# A nanobody against a DUF91 domain-containing protein

The starting design was a 120-residue nanobody that lay across a helical face of a DUF91 domain-containing protein from a Thermoprotei archaeon. Every structure and every effect on binding described here was computed, not measured.

Target sequence: MYHGLKGSKVEVDVIIREGEVVAIEAESYAEEEDVDALALKTRYLERILGKRVAKAYIVAVNISKEALKRAKELGIEAISGNTVG

Starting nanobody: EVQLVESGGGLVQPGGSLRLSCAASGFPTNNYIAAWFRQAPGKEREFVAESYGRDGAIYGASVVGRFTMSRDDSKNTVYLQMNSLRAEDTAVYYCAAESVSPSGEFVDYWGQGTLVTVSS

Modelled complex:
């Protein structure tokens, strides 16, 4: 069952598959702040759902070097077409 | 440096209302989870409410339906609207925040608290 979180124009999609919760955020250009926001939203989501988020992804056309490094530090998987900077 | 300063505490009658404010400063953005906790004399600290961004708030069982948490990002201020107050709501109320540090670690911040007394 798929559940999307509602809110601002920048959303985190939540996918529940085989009992696992996966968080996905899509950006045209991902910066360090976007990675930090996903990390915090994921922690908050776990509290709302009462379940751990098994994996979080940030998907971007472009991602800065700082954001890519930050994603690795926070255990967030980054998927992008280009690394910029 | 990050600072959280609570205000709005005071004496109120049972059944009354009170609004607490928490002025947050030193954050480079409004990207933090905000929360309220309280501690009554002789008791452990109790979770009251928590919110992030424009997402819905989470409330402790003892306050759900009576308290409402909100944020005003233009003023970098977090609020707790407390309605239908009861004697058992008497406590020091603390504002708290969680953010990601420059080194990529989760960090918690706490205010000094504001006293709410509900008494006839």
């Amino acid at each position: 069952m798929y559940h999307g979180l509602k809110g601002s124009k920048v959303e985190v999609d939540v996918i529940i598959r085989e009992g696992e919760v996966v968080a996905i955020e899509a950006e045209s250009y991902a910066e360090e702040e976007d990675v930090d926001a996903l990390a915090l939203k994921t922690r908050y989501l776990e509290r709302i759902l009462g379940k751990r988020v098994a994996k979080a992804y940030i998907v971007a056309v472009n991602i800065s070097k700082e954001a890519l490094k930050r994603a690795k530090e926070l255990g967030i998987e980054a998927i992008s077409g280009n690394t910029v900077g | 440096e990050v600072q959280l300063v609570e205000s709005g505490g005071g004496l109120v009658q049972p059944g009354g209302s009170l609004r607490l404010s928490c002025a947050a400063s030193g954050f480079p953005t409004n990207n933090y989870i905000a929360a309220w906790f309280r501690q009554a004399p002789g008791k452990e600290r109790e979770f009251v409410a928590e919110s992030y961004g424009r997402d819905g708030a989470i409330y402790g069982a003892s306050v759900v339906g009576r308290f409402t948490m909100s944020r005003d990002d233009s003023k970098n201020t977090v609020y707790l609207q407390m309605n239908s107050l009861r004697a058992e709501d008497t406590a020091v109320y603390y504002c708290a925040a969680e953010s990601v540090s420059p080194s990529g670690e989760f960090v918690d911040y706490w205010g000094q608290g504001t006293l709410v007394t509900v008494s006839s």

Residues are numbered sequentially along each chain, not by an antibody scheme, and edited positions always belong to the binder.

All three binder loops met the helix carrying target L40 and Y44. In CDR1, N31 rested on target A37, and I33 on target L40 and Y44. In CDR2, Y52 and I58 packed against target Y44, while E50 and D55 formed salt bridges with target R47 and K41, respectively. In CDR3, E98 paired with target R43 and R47, and V100 and F106 reached from target L40 to L74 on a neighbouring helix. Each mutant was made from, and compared with, the working design, meaning the best one up to that point.

## CDR2 and CDR3 around target L40

Following the edits Y to W at position 52 and F to Y at position 106, predicted binding was enhanced. Binder Y52 had packed on target L40, K41 and Y44 and hydrogen-bonded to the backbone of A37. W52 replaced that bond with packing on A37 and kept the rest, while Y106 covered target A39, L40, R43 and L74 as F106 had. Binder G56 lost a backbone hydrogen bond to target Y44. The broader indole may have suited this largely nonpolar surface, but neither edit could be credited alone. Both were carried forward.

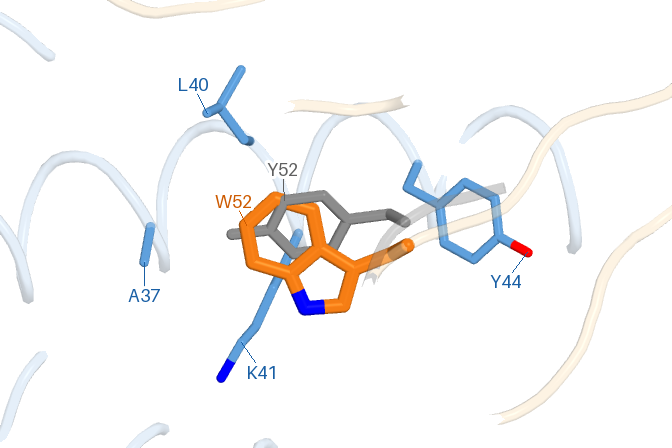
Y to W at position 52 beside target A37, L40, K41 and Y44, with the old side chain gray, the new one orange and target residues blue. The close-ups each come from a single predicted structure, whose polar contacts are dashed; the text goes by what most predictions agree on, which may be fewer bonds.

The mutant with S to T at position 51 behaved, in the prediction, as an improved binder. Both side chains only grazed target Y44, so the contacts did not explain the gain. Threonine favors extended backbones and may have steadied the strand between binder E50 and W52. T51 joined the working design.

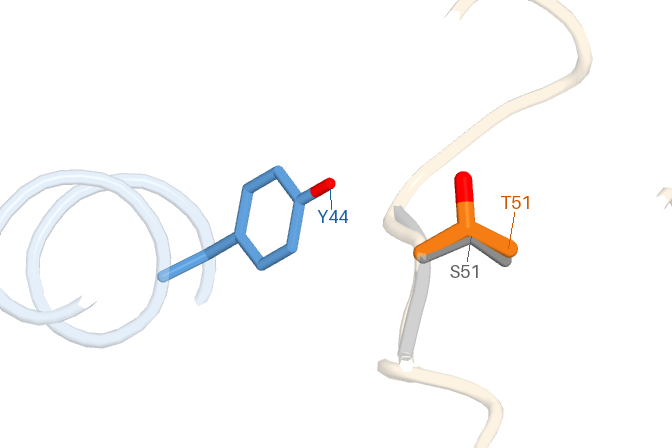
S to T at position 51 near target Y44.

Due to W to I at position 52 and Y to L at position 106, the modelled interaction was severely undermined. The two rings had covered the target from A37 to Y44 and across to L74; without them, no reliable pose emerged. Both replacements were hydrophobic, suggesting that size or flatness also mattered at one or both sites. The edits were discarded.

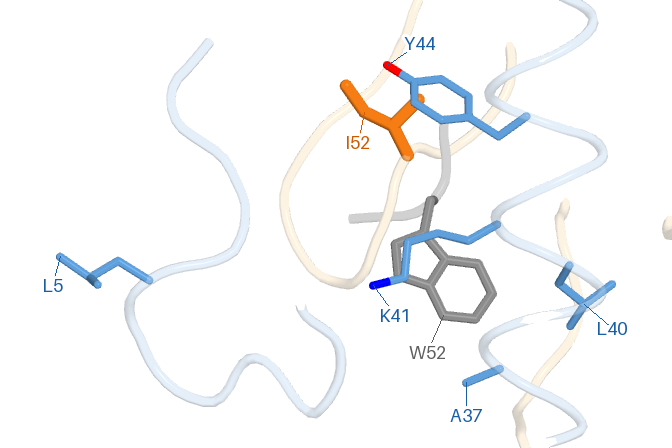
W to I at position 52 with target L5, A37, L40, K41 and Y44.

The mutant combining S to A at position 99, P to V at position 102 and Y to T at position 106 was predicted to be strongly affinity-lowering. T106 only brushed target R43, leaving the patch once covered by tyrosine largely bare. V102 lacked proline's backbone hydrogen bond to target R70, and binder E50 stopped packing on target R47. Position 99 stayed marginal to target L40. The missing ring and a looser CDR3 were both plausible causes, and none of the edits was kept.

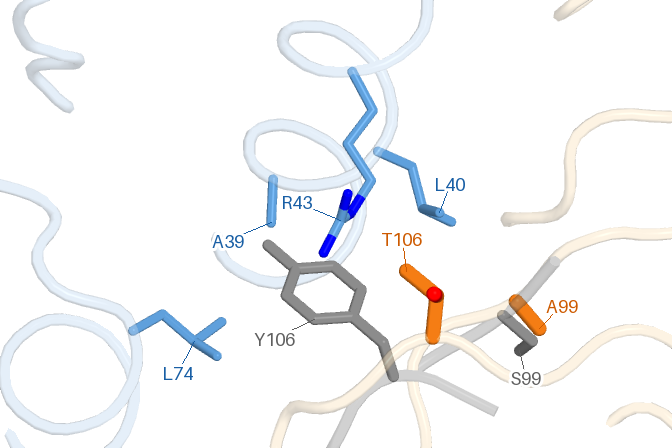
Y to T at position 106 and S to A at position 99 with target A39, L40, R43 and L74.

## CDR1 and its neighbours along the helix

Per the model, N to Y at position 31, R to Y at position 54 and S to I at position 99 together probably lowered affinity. Y31 added target E33 to the packing that N31 had made on A37, and binder E98 gained packing on target L40. Position 54 still had no steady partner, and position 99 still only skimmed target L40. These contacts did not account for the loss, and the mutant was set aside.

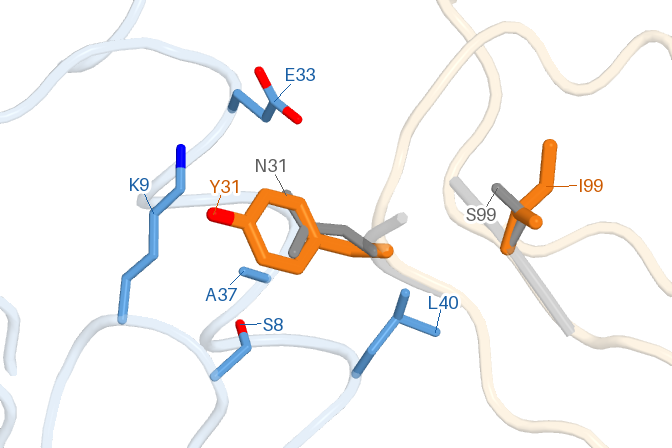
N to Y at position 31 and S to I at position 99 with target S8, K9, E33, A37 and L40.

Following I to H at position 33, predicted binding was sharply reduced. Binder I33 had lain against target L40 and Y44 at the centre of the interface, whereas the mutant could not be placed with confidence. A polar imidazole was probably a poor substitute in this nonpolar setting. Isoleucine stayed.

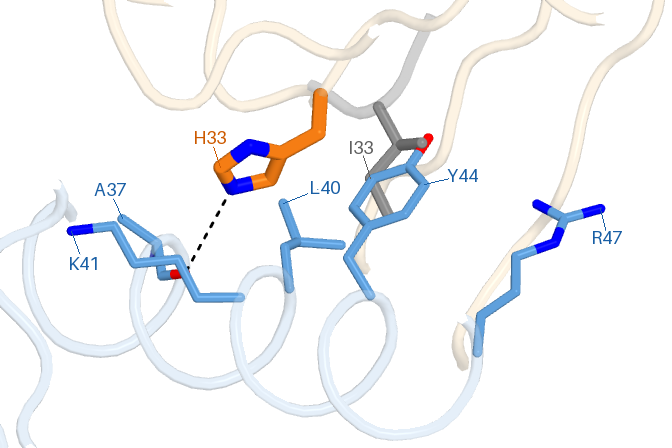
I to H at position 33 with target A37, L40, K41, Y44 and R47.

The mutant with Y to I at position 32 and Y to L at position 106 behaved computationally as a badly compromised binder. Position 32 remained at the fringe of target L40. L106 still packed on target L40 and R43 but lost A39 and L74, as though too short to span the two helices. New hydrogen bonds from binder T29 and N31 to target E33, and packing of binder E98 on target R43, did not compensate. An effect of I32 on loop shape could not be excluded, and both edits were dropped.

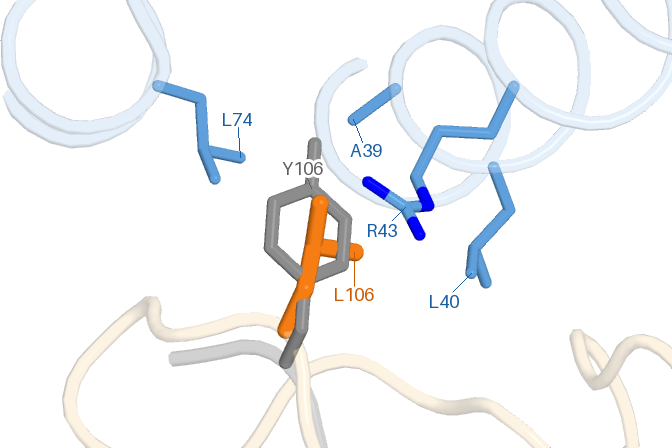
Y to L at position 106 with target A39, L40, R43 and L74.

## CDR2 opposite target Y44 and R47

Due to E to R at position 50, the predicted interaction was greatly weakened. Binder E50 had packed on target Y44 and R47 and formed a salt bridge with the latter. The mutant yielded no dependable pose, probably because an attractive pair had become two opposed positive charges. Glutamate was retained.

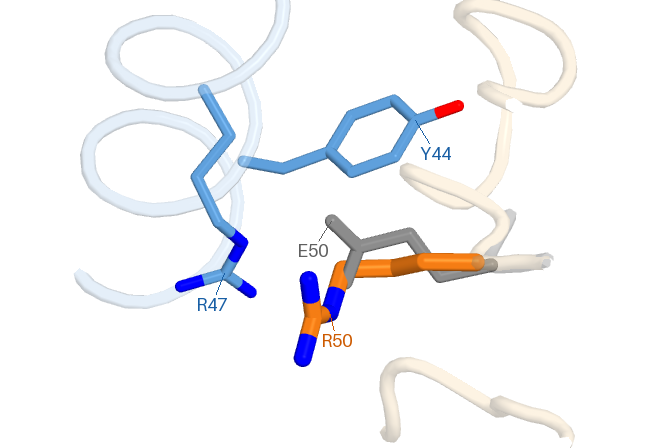
E to R at position 50 with target Y44 and R47, the mutant laid onto the earlier design's pose.

The mutant with E to M at position 50 and Y to T at position 106 was classed by the calculation as strongly affinity-lowering. The nanobody settled in a different pose, with M50 on target K41 and Y44 and T106 scarcely reaching target L40. The salt bridge to target R47 and the aromatic packing had gone together, so their shares could not be separated. Neither edit was adopted.

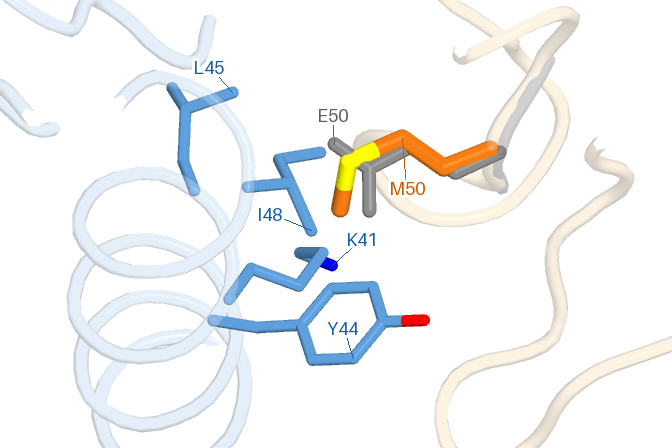
E to M at position 50 with target K41, Y44, L45 and I48, the old binder laid onto the new pose.

## The rims near target R70 and E33

Per the model, S to K at position 101 probably lowered affinity. Both residues made only glancing contact with target R70. Repulsion between lysine and that arginine was possible, although the contacts offered no clear explanation. Serine remained.

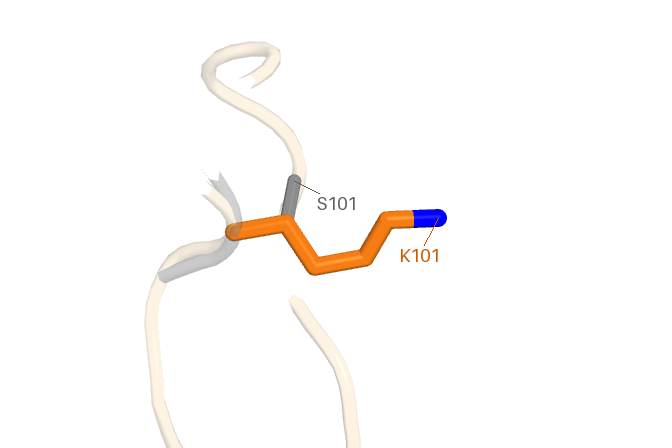
S to K at position 101, with no target residue close enough to be drawn.

Following P to T at position 28, T to K at position 29 and R to G at position 54, predicted binding was enhanced. T28 packed on target E33, which proline had not steadily reached, and K29 kept threonine's packing there while bringing a positive charge near the acid. Binder N31 gained a hydrogen bond to the backbone of target E33. G54 lightly touched target G7 and K9, where arginine had found no lasting partner. A closer fit at either rim could have helped, and all three edits entered the working design.

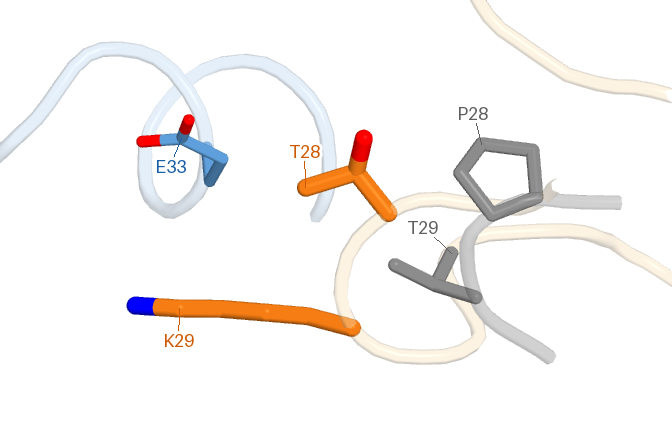
T to K at position 29 and P to T at position 28 beside target E33.

## The central helix from target A37 to R47

The mutant with D to T at position 55, Y to Q at position 59 and E to Q at position 98 behaved as a compromised binder in the prediction. Binder D55 no longer held its initial salt bridge, and positions 55 and 59 lacked steady target contacts before and after the edits. Q98 merely grazed target L40 and R43, whereas E98 had formed salt bridges with R43 and R47. The lost charge was the likeliest cause, though it was not tested alone. The mutant was rejected.

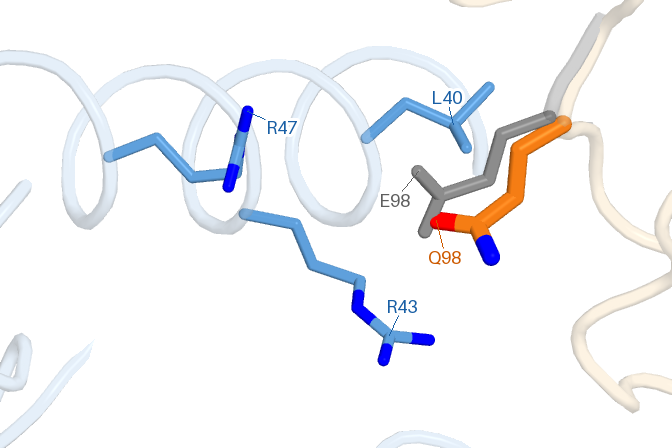
E to Q at position 98 with target L40, R43 and R47.

Due to W to E at position 52, the modelled interaction was undermined. In the working design, W52 spanned target K9 and V10 as well as A37, L40, K41 and Y44. E52 packed only on target K41 and Y44 and made no salt bridge with the lysine. This site appeared to reward broad nonpolar cover more than complementary charge, and tryptophan was kept.

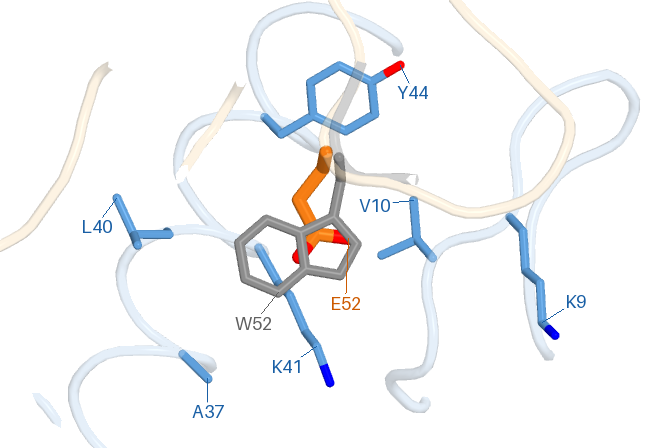
W to E at position 52 with target K9, V10, A37, L40, K41 and Y44.

The mutant with Y to W at position 106 was predicted to be affinity-preserving. W106 covered the same target A39, L40, R43 and L74, although binder E50 lost its packing on target R47. The site seemed to accept a larger ring without profiting from it, so tyrosine stayed.

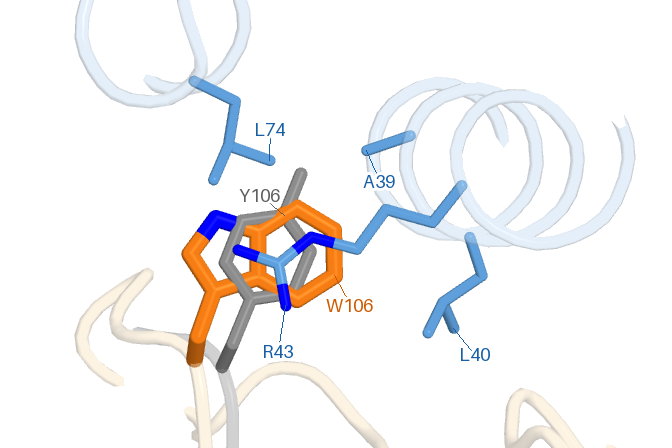
Y to W at position 106 with target A39, L40, R43 and L74.

## The loop edges and the helix bearing target L74

Per the model, T to I at position 28 probably left affinity about the same. Both branched side chains packed on target E33, suggesting that the hydroxyl was dispensable. The working design kept T28.

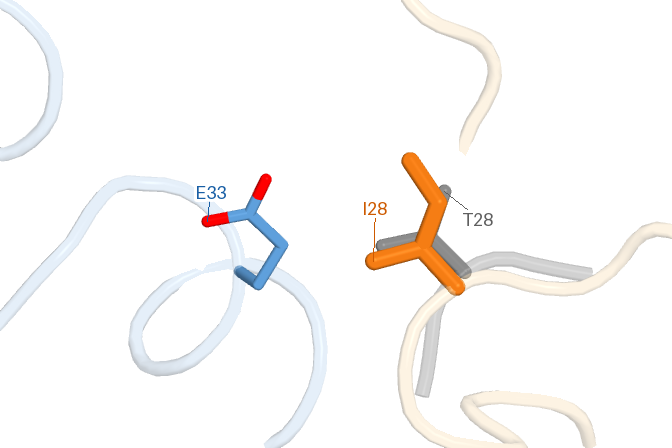
T to I at position 28 beside target E33.

Following D to A at position 55, P to F at position 102 and G to L at position 104, predicted binding was greatly reduced. Position 55 remained out of steady contact. F102 preserved the backbone hydrogen bond to target R70, and binder S101 added another. L104 packed on target R70, E73 and L74, which glycine had only skirted, but binder Y106 lost its hold on target L74. Leucine may have crowded out the ring, or replacing proline and glycine may have distorted CDR3. The edits were abandoned.

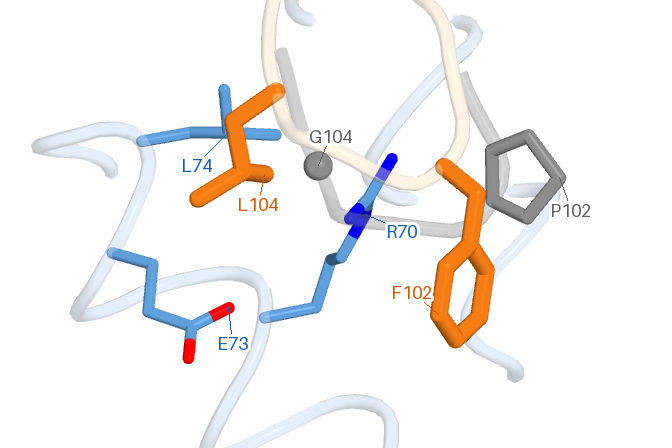
G to L at position 104 and P to F at position 102 with target R70, E73 and L74.

The mutant with Y to Q at position 59 behaved, in the prediction, much like the working design. Neither residue touched the target steadily. This suggested that the earlier loss involving Q59 had come from binder T55 or Q98. The edit was not carried forward.

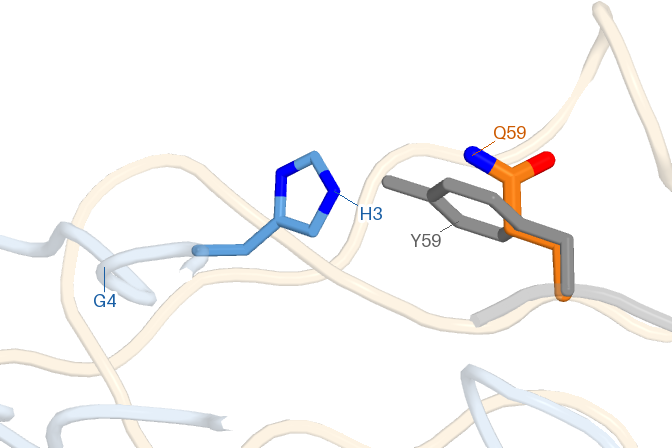
Y to Q at position 59 with target H3 and G4.

Due to S to F at position 99 and Y to N at position 106, the predicted interaction was severely undermined. F99 reached target L40 no better than serine, and N106 traded the ring's packing for a faint touch on target R43. Binder K29 gained a salt bridge to target E31, and binder E98 packed on target L40. Binder N31 exchanged its hydrogen bond to the backbone of target E33 for another to that residue, while binder T28 and E50 lost packing on target E33 and R47, respectively. The peripheral gains apparently could not replace the ring, and neither edit was kept.

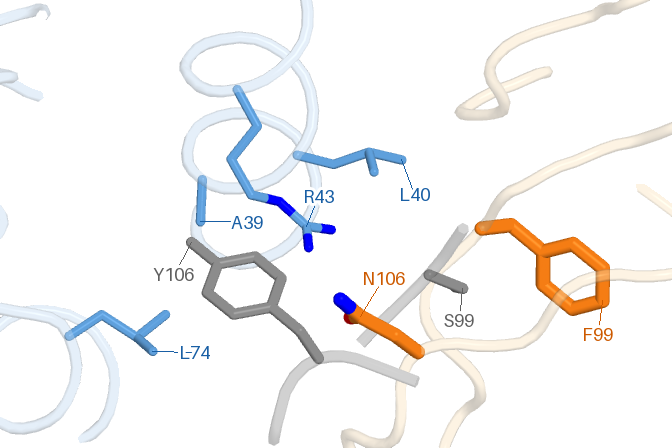
Y to N at position 106 and S to F at position 99 with target A39, L40, R43 and L74.

## The whole interface

The best design carried T28, K29, T51, W52, G54 and Y106. It was predicted, with a confidently modelled interface, to bind far better than the starting nanobody.

Final nanobody: EVQLVESGGGLVQPGGSLRLSCAASGFTKNNYIAAWFRQAPGKEREFVAETWGGDGAIYGASVVGRFTMSRDDSKNTVYLQMNSLRAEDTAVYYCAAESVSPSGEYVDYWGQGTLVTVSS

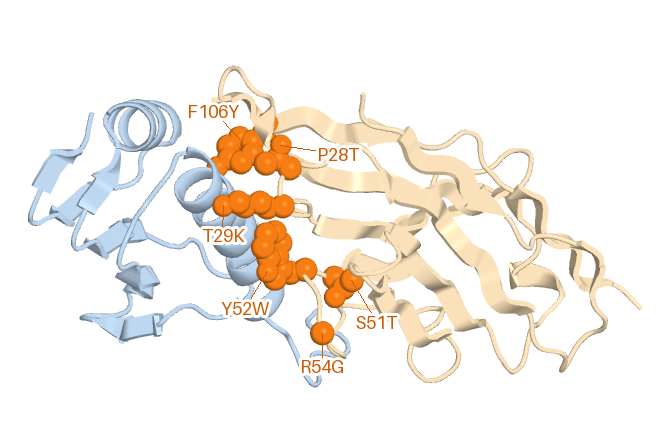
The final complex, with the target pale blue, the binder pale orange and side chains that differ from the start shown as orange spheres.

The predictions favored a nonpolar centre over target L40 and Y44, built from binder I33 and two aromatic residues and flanked by I58 and V100. Tryptophan at position 52 gave broad cover of the helix and the adjacent target loop. At position 106, tyrosine or tryptophan bridged to target L74, and every mutant with a smaller, nonaromatic residue there fared much worse, though always alongside other edits.

Beside this centre, the predictions favored acids at binder positions 50 and 98, facing target R47 and R43, and threonine at position 51. At the rims they favored T28, K29 and G54 as a set, with some freedom at positions 28 and 59. They argued against histidine at position 33, glutamate at 52, a positive charge at 50 or 101 and, less certainly, extra bulk at the tip of CDR3. Added contacts at the edge did not rescue any mutant that had given up aromatic packing at the centre.